The target was a YbjN domain-containing protein from Lachnospiraceae.

Target sequence: MEKITYSNEIAAIVKQFLDADDWHYSFDENLGIFDFGVRTGSRIQKIKYLVDVKKDGVVFYGFCPISADPDDAEMMARMAEFFCRVNHSLLNGSFEFDFRDGEIRYKSYVDCDGVLPSTEVIRNNIYCIFGMYKRYAPGITDIIFADCSAKDAVAKCEKSQE

Starting binder sequence: DRDDRDFTAEIIDIDDDEVEVEVRWNGATILLFLDKDELRKKPVKLYLVGAALVIEKVGDEYVVKLRKENDDGDYVLSKEVVAKRKN

The two are predicted to dock like this:
Amino acid sequence: MEKITYSNEIAAIVKQFLDADDWHYSFDENLGIFDFGVRTGSRIQKIKYLVDVKKDGVVFYGFCPISADPDDAEMMARMAEFFCRVNHSLLNGSFEFDFRDGEIRYKSYVDCDGVLPSTEVIRNNIYCIFGMYKRYAPGITDIIFADCSAKDAVAKCEKSQE
Amino acid sequence: DRDDRDFTAEIIDIDDDEVEVEVRWNGATILLFLDKDELRKKPVKLYLVGAALVIEKVGDEYVVKLRKENDDGDYVLSKEVVAKRKN
Repeated sequence: MEKITYSNEIAAIVKQFLDADDWHYSFDENLGIFDFGVRTGSRIQKIKYLVDVKKDGVVFYGFCPISADPDDAEMMARMAEFFCRVNHSLLNGSFEFDFRDGEIRYKSYVDCDGVLPSTEVIRNNIYCIFGMYKRYAPGITDIIFADCSAKDAVAKCEKSQE
Repeated sequence: DRDDRDFTAEIIDIDDDEVEVEVRWNGATILLFLDKDELRKKPVKLYLVGAALVIEKVGDEYVVKLRKENDDGDYVLSKEVVAKRKN
């Protein structure tokens, strides 16, 4: 299988951070992808991370272990509205909602064209995903399991953050 | 309606330290990442909204229970399945 072109320098920086912060991960040398998880101790239990190193950047993904039912049009519509409302206020990254299967993920990107990221930049993007799920997972579970409206779910999640 | 949907559990992966179980309930899919050492000591509980999933190892099997909260705040067994390997 053909090796995908990605920055060895960016991959080394990601590896440096993960090793220093004592993460247990796997790395696909053909694809330039780091794979690991974080247990949250909360309703969503674990976030699955992929850190996808590109030629001139790096993408951070955090996958939610809970998916909406793609055959439940009302749930899908409430979830879509919820993420649309949440994303409108975000500084970096966004939740992505796949209408085909109800998959939920968070994505952010660091443009490294002309400059390498520091390990602090890597840390901040990884920790941001954890913070996003800490803040918004209650809304996800309220919509799926408590028949909550998107607007009420957003208001509840954002009440403590002003 | 939604509460009449099947409650199922499937083992997706087993490694040295962890069992990954996919639970389907109320139309949603929930991935559980179960620590084997923790399960040997006590059931693992995941609290949802008005409900909880309780996972126990019984012999060589992983039993997944759905408990629903009643008016007194007690969680009462609603559904129970054995998580099955995909084959």

All structures and binding outcomes described here were computed, and none was checked by experiment.

## Candidate 1: L32N and F33Y

Together, L32N and F33Y were predicted to be neutral relative to the starting design, which served as the first reference. Both positions lay in the binder's third strand. Asn32, like the leucine, only grazed target Gln45. Tyr33 kept the phenylalanine's packing against target Lys46 and Lys48 and its backbone hydrogen bond to target Arg39, but lost the one to Gln45. Neither edit was kept.

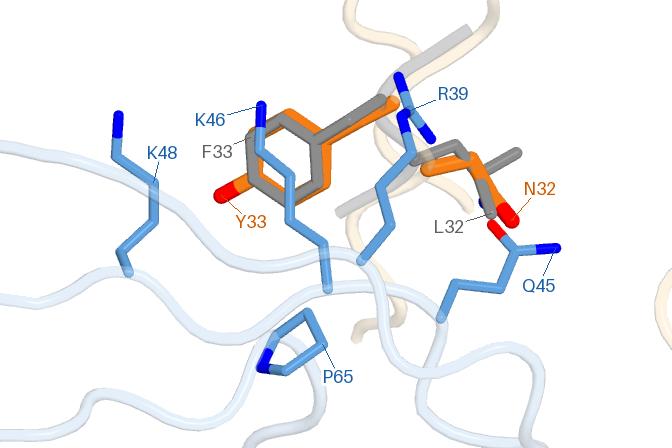
F33Y and L32N near target Arg39, Gln45, Lys46 and Lys48, with old side chains in gray, new ones in orange and target residues in blue. Only one of the repeated predictions is pictured each time, with dashes for its possible hydrogen bonds; the text follows the consensus of the predictions, so the two can differ.

## Candidate 2: V49Y

Predicted affinity decreased with V49Y. In the reference, Val49 sat in a binder loop and packed against target Thr141 and Ala146. The tyrosine variant could not be placed on the target with confidence, so its contacts were unknown. A large ring may not have fitted where the compact valine did.

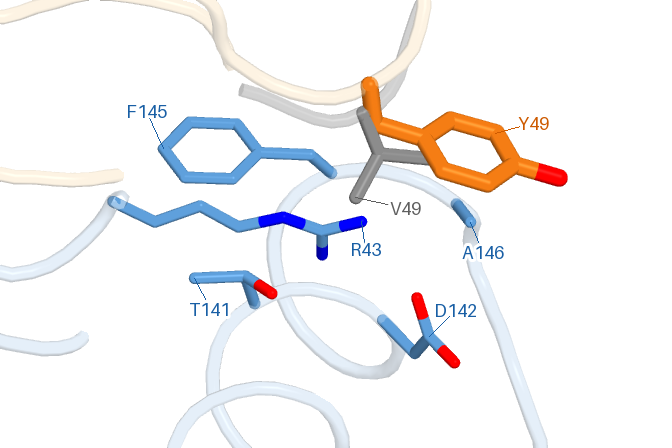
V49Y beside target Arg43, Thr141, Asp142, Phe145 and Ala146.

## Candidate 3: V49S

V49S was predicted to be strongly beneficial. Where valine had offered only nonpolar contact, binder Ser49 hydrogen-bonded to target Arg43, Thr141 and Asp142, and to the Asp142 backbone. It also packed against Thr141 and Asp142, while the Ala146 contact disappeared. A small hydroxyl side chain can both donate and accept hydrogen bonds, which probably suited this cluster of polar groups. This candidate became the reference.

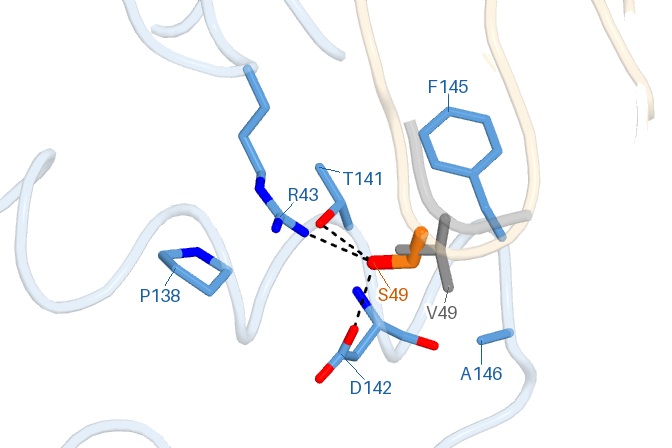
V49S among target Arg43, Pro138, Thr141, Asp142, Phe145 and Ala146.

## Candidate 4: L46I and S49T

Combining L46I with S49T lowered predicted affinity. In the binder's fourth strand, Ile46 kept the leucine's packing on target Arg43 and also reached target Gln45. Binder Thr49 preserved the serine's hydrogen bonds and added packing on target Ala146. The contacts therefore did not explain the decline. Both new side chains branch close to the backbone and might have introduced strain, but neither was tested alone.

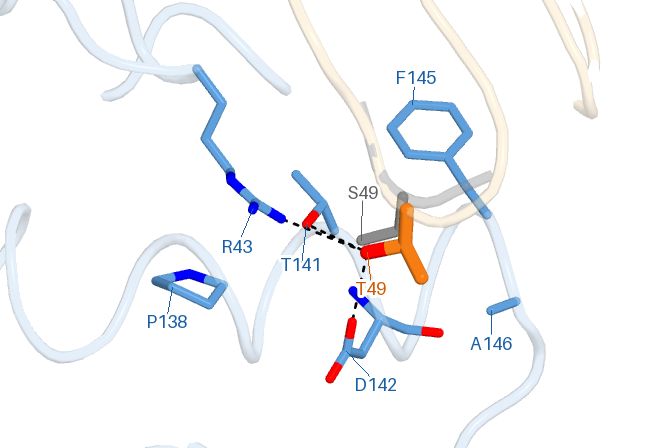
S49T with target Arg43, Thr141, Asp142 and Ala146 nearby.

## Candidate 5: A28Y and S49F

The pair A28Y and S49F was predicted to be strongly deleterious, and no reliable binding arrangement emerged. Ala28, in the binder's third strand, had packed against target Phe145, while binder Ser49 had held the polar contacts around target Asp142. Phenylalanine has no hydroxyl to sustain those bonds, and either ring could have crowded the interface. Their separate effects remained unknown.

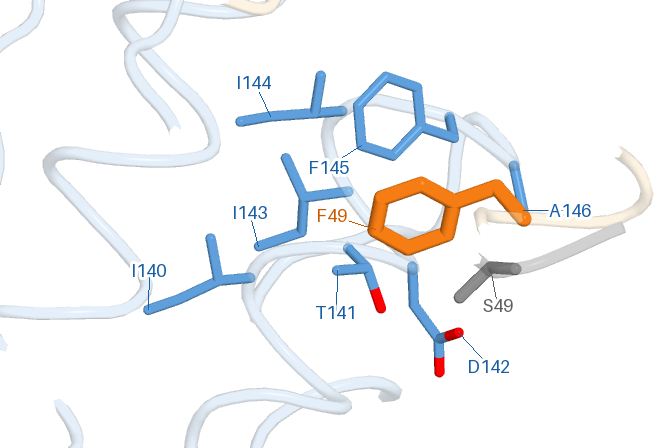
S49F, laid onto the reference's pose, beside the target stretch from Ile140 to Ala146.

## Candidate 6: G27L and L46M

With G27L and L46M, predicted affinity fell. Binder loop residue Gly27 had only brushed target Asp69, whereas Leu27 formed a backbone-to-backbone hydrogen bond with it and packed on target Asp72. Binder Met46 traded the leucine's contact with target Arg43 for one with target Ile66. Losing glycine's flexibility or the Arg43 packing may have outweighed the new contacts, though the cause was not isolated.

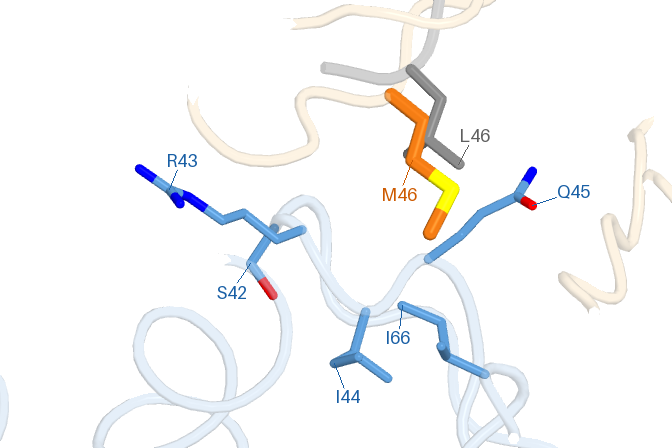
L46M near target Ser42, Arg43, Ile44, Gln45 and Ile66.

## Candidate 7: N26A and I30Y

Introducing N26A and I30Y raised predicted affinity. In the binder's third strand, Ile30 had packed on target Ile66 and Phe145. Tyr30 kept the Ile66 contact, gave up Phe145, packed on target Ile44 and Pro65, and hydrogen-bonded to the backbone of target Arg43 and Ile44. Tyrosine can cover a nonpolar patch while its hydroxyl reaches backbone groups beyond it. Binder loop residue 26 stayed marginal, with Ala26 lightly touching target Met75 and Ile144 where asparagine had grazed Met75.

Elsewhere, binder Arg2 gained a salt bridge to target Glu74 and packing on Met75, and binder Arg5 gained a salt bridge to target Asp72. Binder Ala28, Leu31 and Leu46 lost packing on target Phe145, Pro65 and Arg43, respectively. Tyr30 offered a plausible explanation for the improvement, but the edits were never separated. Both joined Ser49 in the new reference.

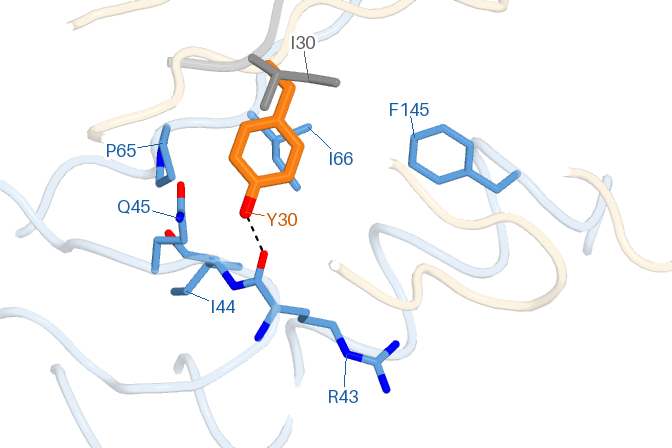
I30Y among target Arg43, Ile44, Gln45, Pro65, Ile66 and Phe145.

## Candidate 8: I14E and D35L

I14E and D35L left predicted affinity essentially unchanged. Position 14, in the binder's first strand, had no persistent target contact as either residue. In the third strand, Asp35 had hardly touched target Arg39, while Leu35 packed against it. That packing may have been too peripheral to matter, or offset by the loss of a negative charge near the arginine. The reference stood.

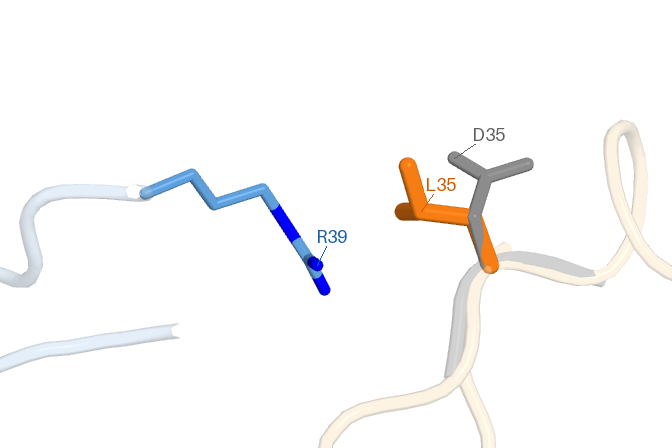
D35L beside target Arg39.

## Candidate 9: A28F

On its own, A28F was predicted to be deleterious. Binder Ala28 packed against target Ile144 in the current reference, and Phe28 did the same without finding another partner. The contacts showed no clear cause, although the extra bulk may have been awkward next to binder Thr29, whose backbone paired with target Ser67.

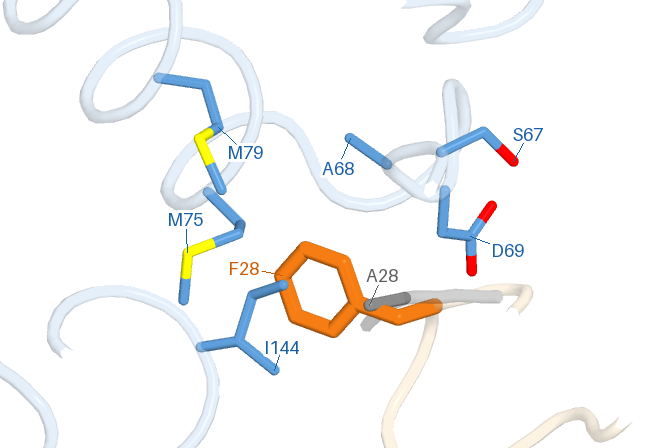
A28F near target Ser67, Ala68, Asp69, Met75 and Ile144.

## Candidate 10: L31T

The edit L31T was neutral in the prediction. Leu31, in the binder's third strand, formed a backbone-to-backbone hydrogen bond with target Pro65, and Thr31 retained it. Such a bond depends on the strand's position more than on the side chain, and threonine is well suited to strands. With nothing gained, leucine stayed.

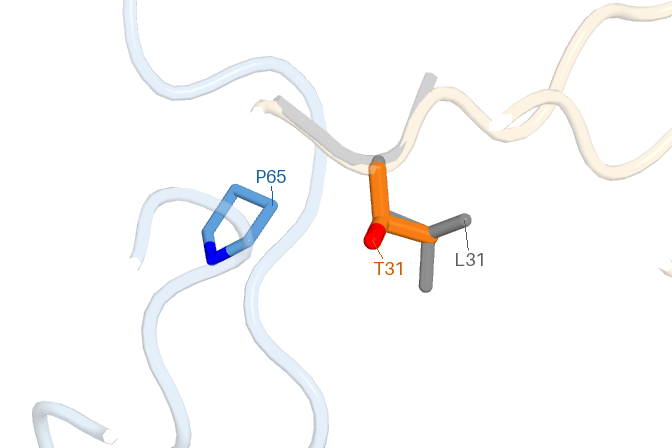
L31T next to target Pro65.

## Candidate 11: E61D

Predicted affinity held steady with E61D. Neither glutamate nor aspartate at this position in the binder's sixth strand made lasting contact with the target. Shortening a side chain away from the interface while keeping its charge would be expected to matter little, and the edit was not retained.

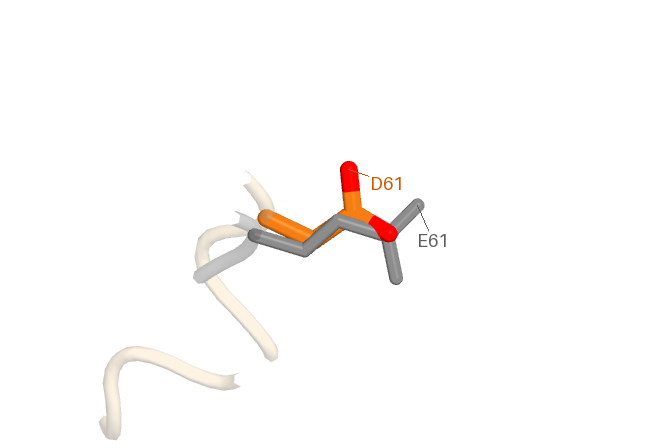
E61D, with no target residue close enough to be drawn.

## Candidate 12: R2D and S49E

A large drop in predicted affinity followed R2D and S49E, and the modelled complex was too uncertain to interpret. Arg2, in the binder's N-terminal loop, had formed salt bridges with target Asp72 and Glu74 and packed on Met75. Binder Ser49 had hydrogen-bonded to target Asp142 and its neighbors. Each edit put a negative charge where the partners included an acidic residue, so repulsion at either site could have been responsible.

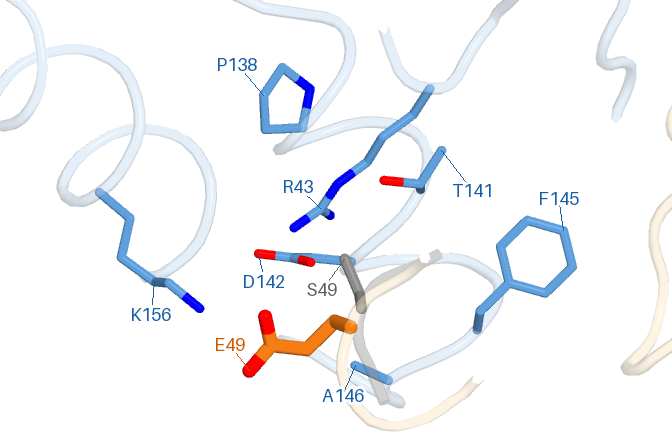
S49E with target Arg43, Thr141, Asp142 and Lys156 in view.

## Candidate 13: E18V

E18V sharply reduced predicted affinity. From the binder's second strand, Glu18 had formed salt bridges with target Arg39 and Lys46. Valine is short and uncharged and could replace neither interaction. The variant had no dependable bound structure, which suggested that this charge pairing helped hold the binder in place.

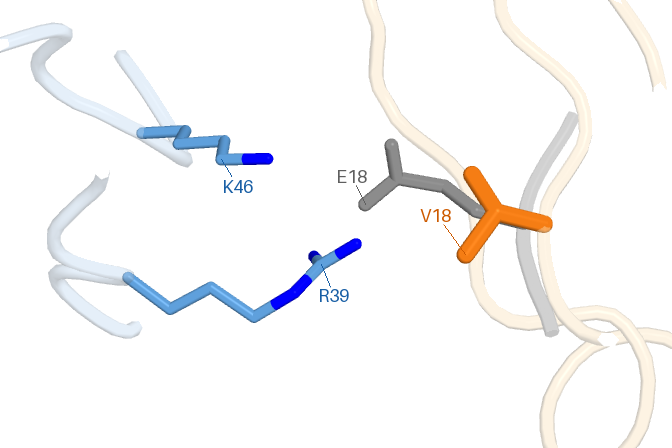
E18V, superimposed on the reference's pose, near target Arg39 and Lys46.

## Candidate 14: S49V

Restoring the original valine through S49V was predicted to be highly deleterious. Binder Val49 packed on target Thr141, Phe145 and Ala146 but made none of the serine's hydrogen bonds. Binder Leu48 also lost its packing on target Arg43 and Thr141, and binder Ala51 lost target Phe145, although binder Leu31 regained target Pro65. This reversal supported the inference that nonpolar contact could not substitute for the serine's polar network.

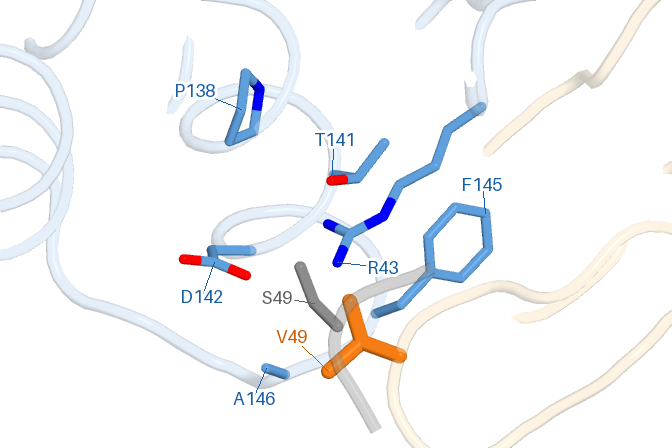
S49V among target Arg43, Thr141, Asp142, Phe145 and Ala146.

## Candidate 15: A28V and F33M

Predicted affinity decreased steeply with A28V and F33M, and the binder's placement became uncertain. Binder Ala28 had rested on target Ile144, while binder Phe33 had packed on target Lys46 and hydrogen-bonded through its backbone to target Arg39 and Gln45. Valine added branching at one end of the third strand, and flexible methionine replaced a rigid ring farther along. Either might have unsettled the strand.

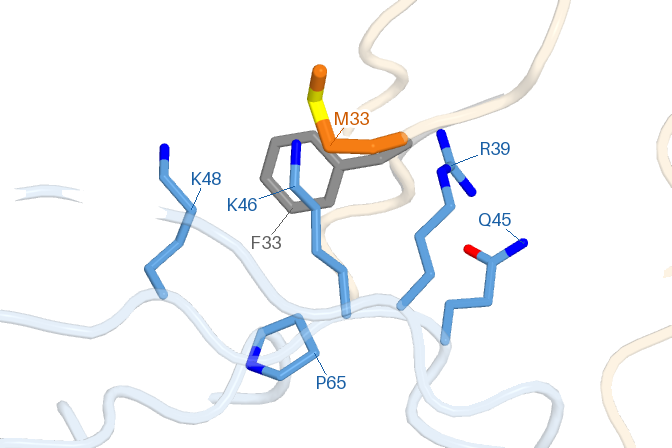
F33M, overlaid on the reference's pose, near target Arg39, Gln45, Lys46 and Lys48.

## Candidate 16: L32Y

L32Y was predicted to be markedly deleterious. Binder Leu32 had made only slight contact with target Gln45, whereas Tyr32 packed against it, and binder Leu31 gained packing on target Pro65. These added contacts did not account for the outcome. The leucine may have mattered more for the binder's own structure than for touching the target.

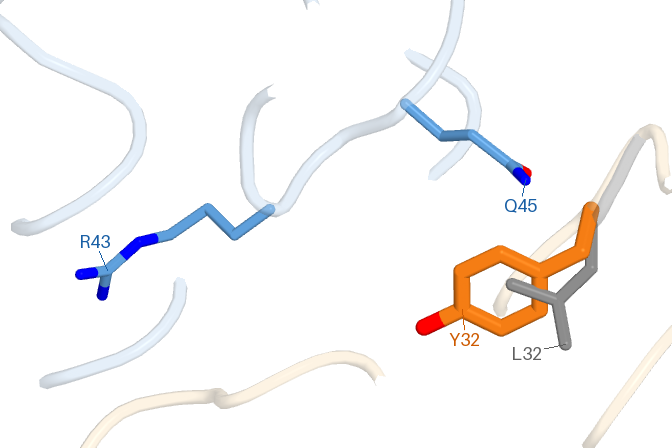
L32Y beside target Arg43 and Gln45.

## Candidate 17: L32N

Applied alone, L32N caused a large decrease in predicted affinity and yielded no trustworthy complex. Losing binder Leu32's faint contact with target Gln45 seemed insufficient to explain this, so a structural role was again possible. Yet the same edit had been tolerated alongside F33Y in the starting design. Its effect apparently depended on the surrounding sequence, for reasons the contacts did not reveal.

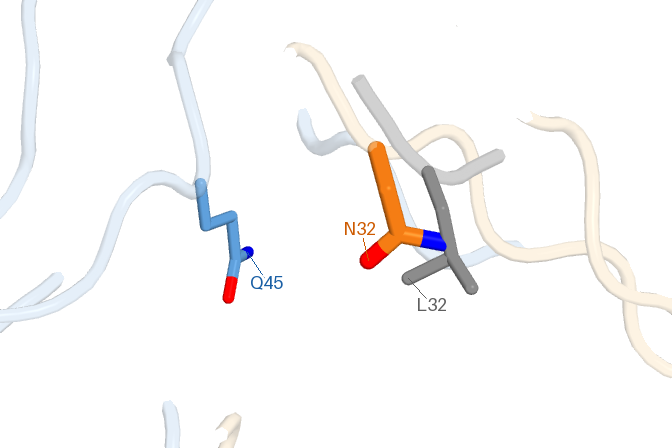
L32N next to target Gln45.

## Candidate 18: L34A

L34A made no appreciable difference to predicted affinity. Leu34, in the binder's third strand, had skimmed target Arg39 and Gln45, and Ala34 had no stable target contact. Binder Leu31, Phe33 and Leu46 gained packing on target Pro65, Gln45 and Arg43, respectively. Meanwhile, binder Arg2 lost target Met75, binder Tyr30 lost target Pro65, and Phe33 lost its backbone bond to Arg39. These shifts may have balanced out, and the edit was not adopted.

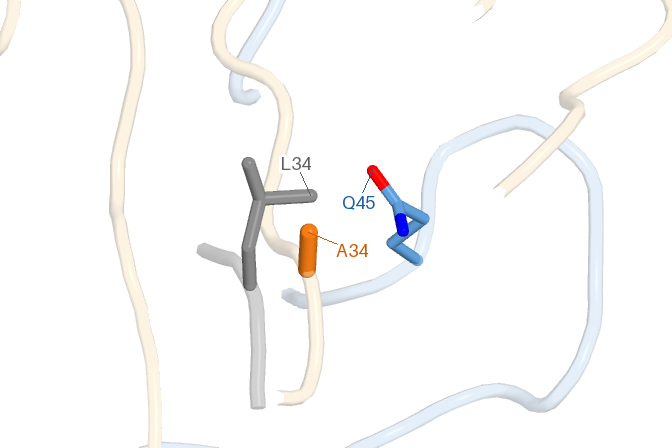
L34A near target Gln45.

## The final design

The best design was candidate 7, carrying N26A, I30Y and V49S. Its interface was modelled with confidence, and its predicted affinity was far higher than that of the starting design.

Final binder sequence: DRDDRDFTAEIIDIDDDEVEVEVRWAGATYLLFLDKDELRKKPVKLYLSGAALVIEKVGDEYVVKLRKENDDGDYVLSKEVVAKRKN

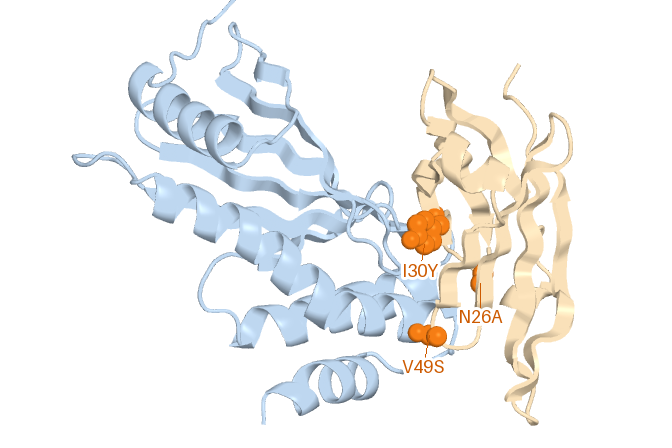
The final complex, with the target in pale blue, the binder in pale orange and side chains that differ from the start as orange spheres.

## What the predictions favored

The clearest preference was for serine at binder position 49, hydrogen-bonding to target Arg43, Thr141 and Asp142. Valine and tyrosine fared worse there, as did candidates that paired threonine, phenylalanine or glutamate with another edit.

The binder's third strand ran along the target, with the backbones of Thr29 and Leu31 bonded to target Ser67 and Pro65. Along it, the predictions favored Tyr30, introduced with Ala26, against target Ile44, Pro65 and Ile66, and a small alanine at position 28 against target Ile144. An aromatic residue at binder position 33 packed on target Lys46. Binder Trp25, Leu48 and Ala51 supplied nonpolar cover for target Phe145, though they were never varied.

Complementary charges completed the modelled interface: binder Glu18 faced target Arg39 and Lys46, while binder Arg2 and Arg5 met the acidic patch around target Asp72. The predictions argued against removing the charge at binder position 18, adding bulk at 28 or 49, placing acids opposite the target's acidic residues, and replacing binder Leu32 with tyrosine or asparagine in the final design.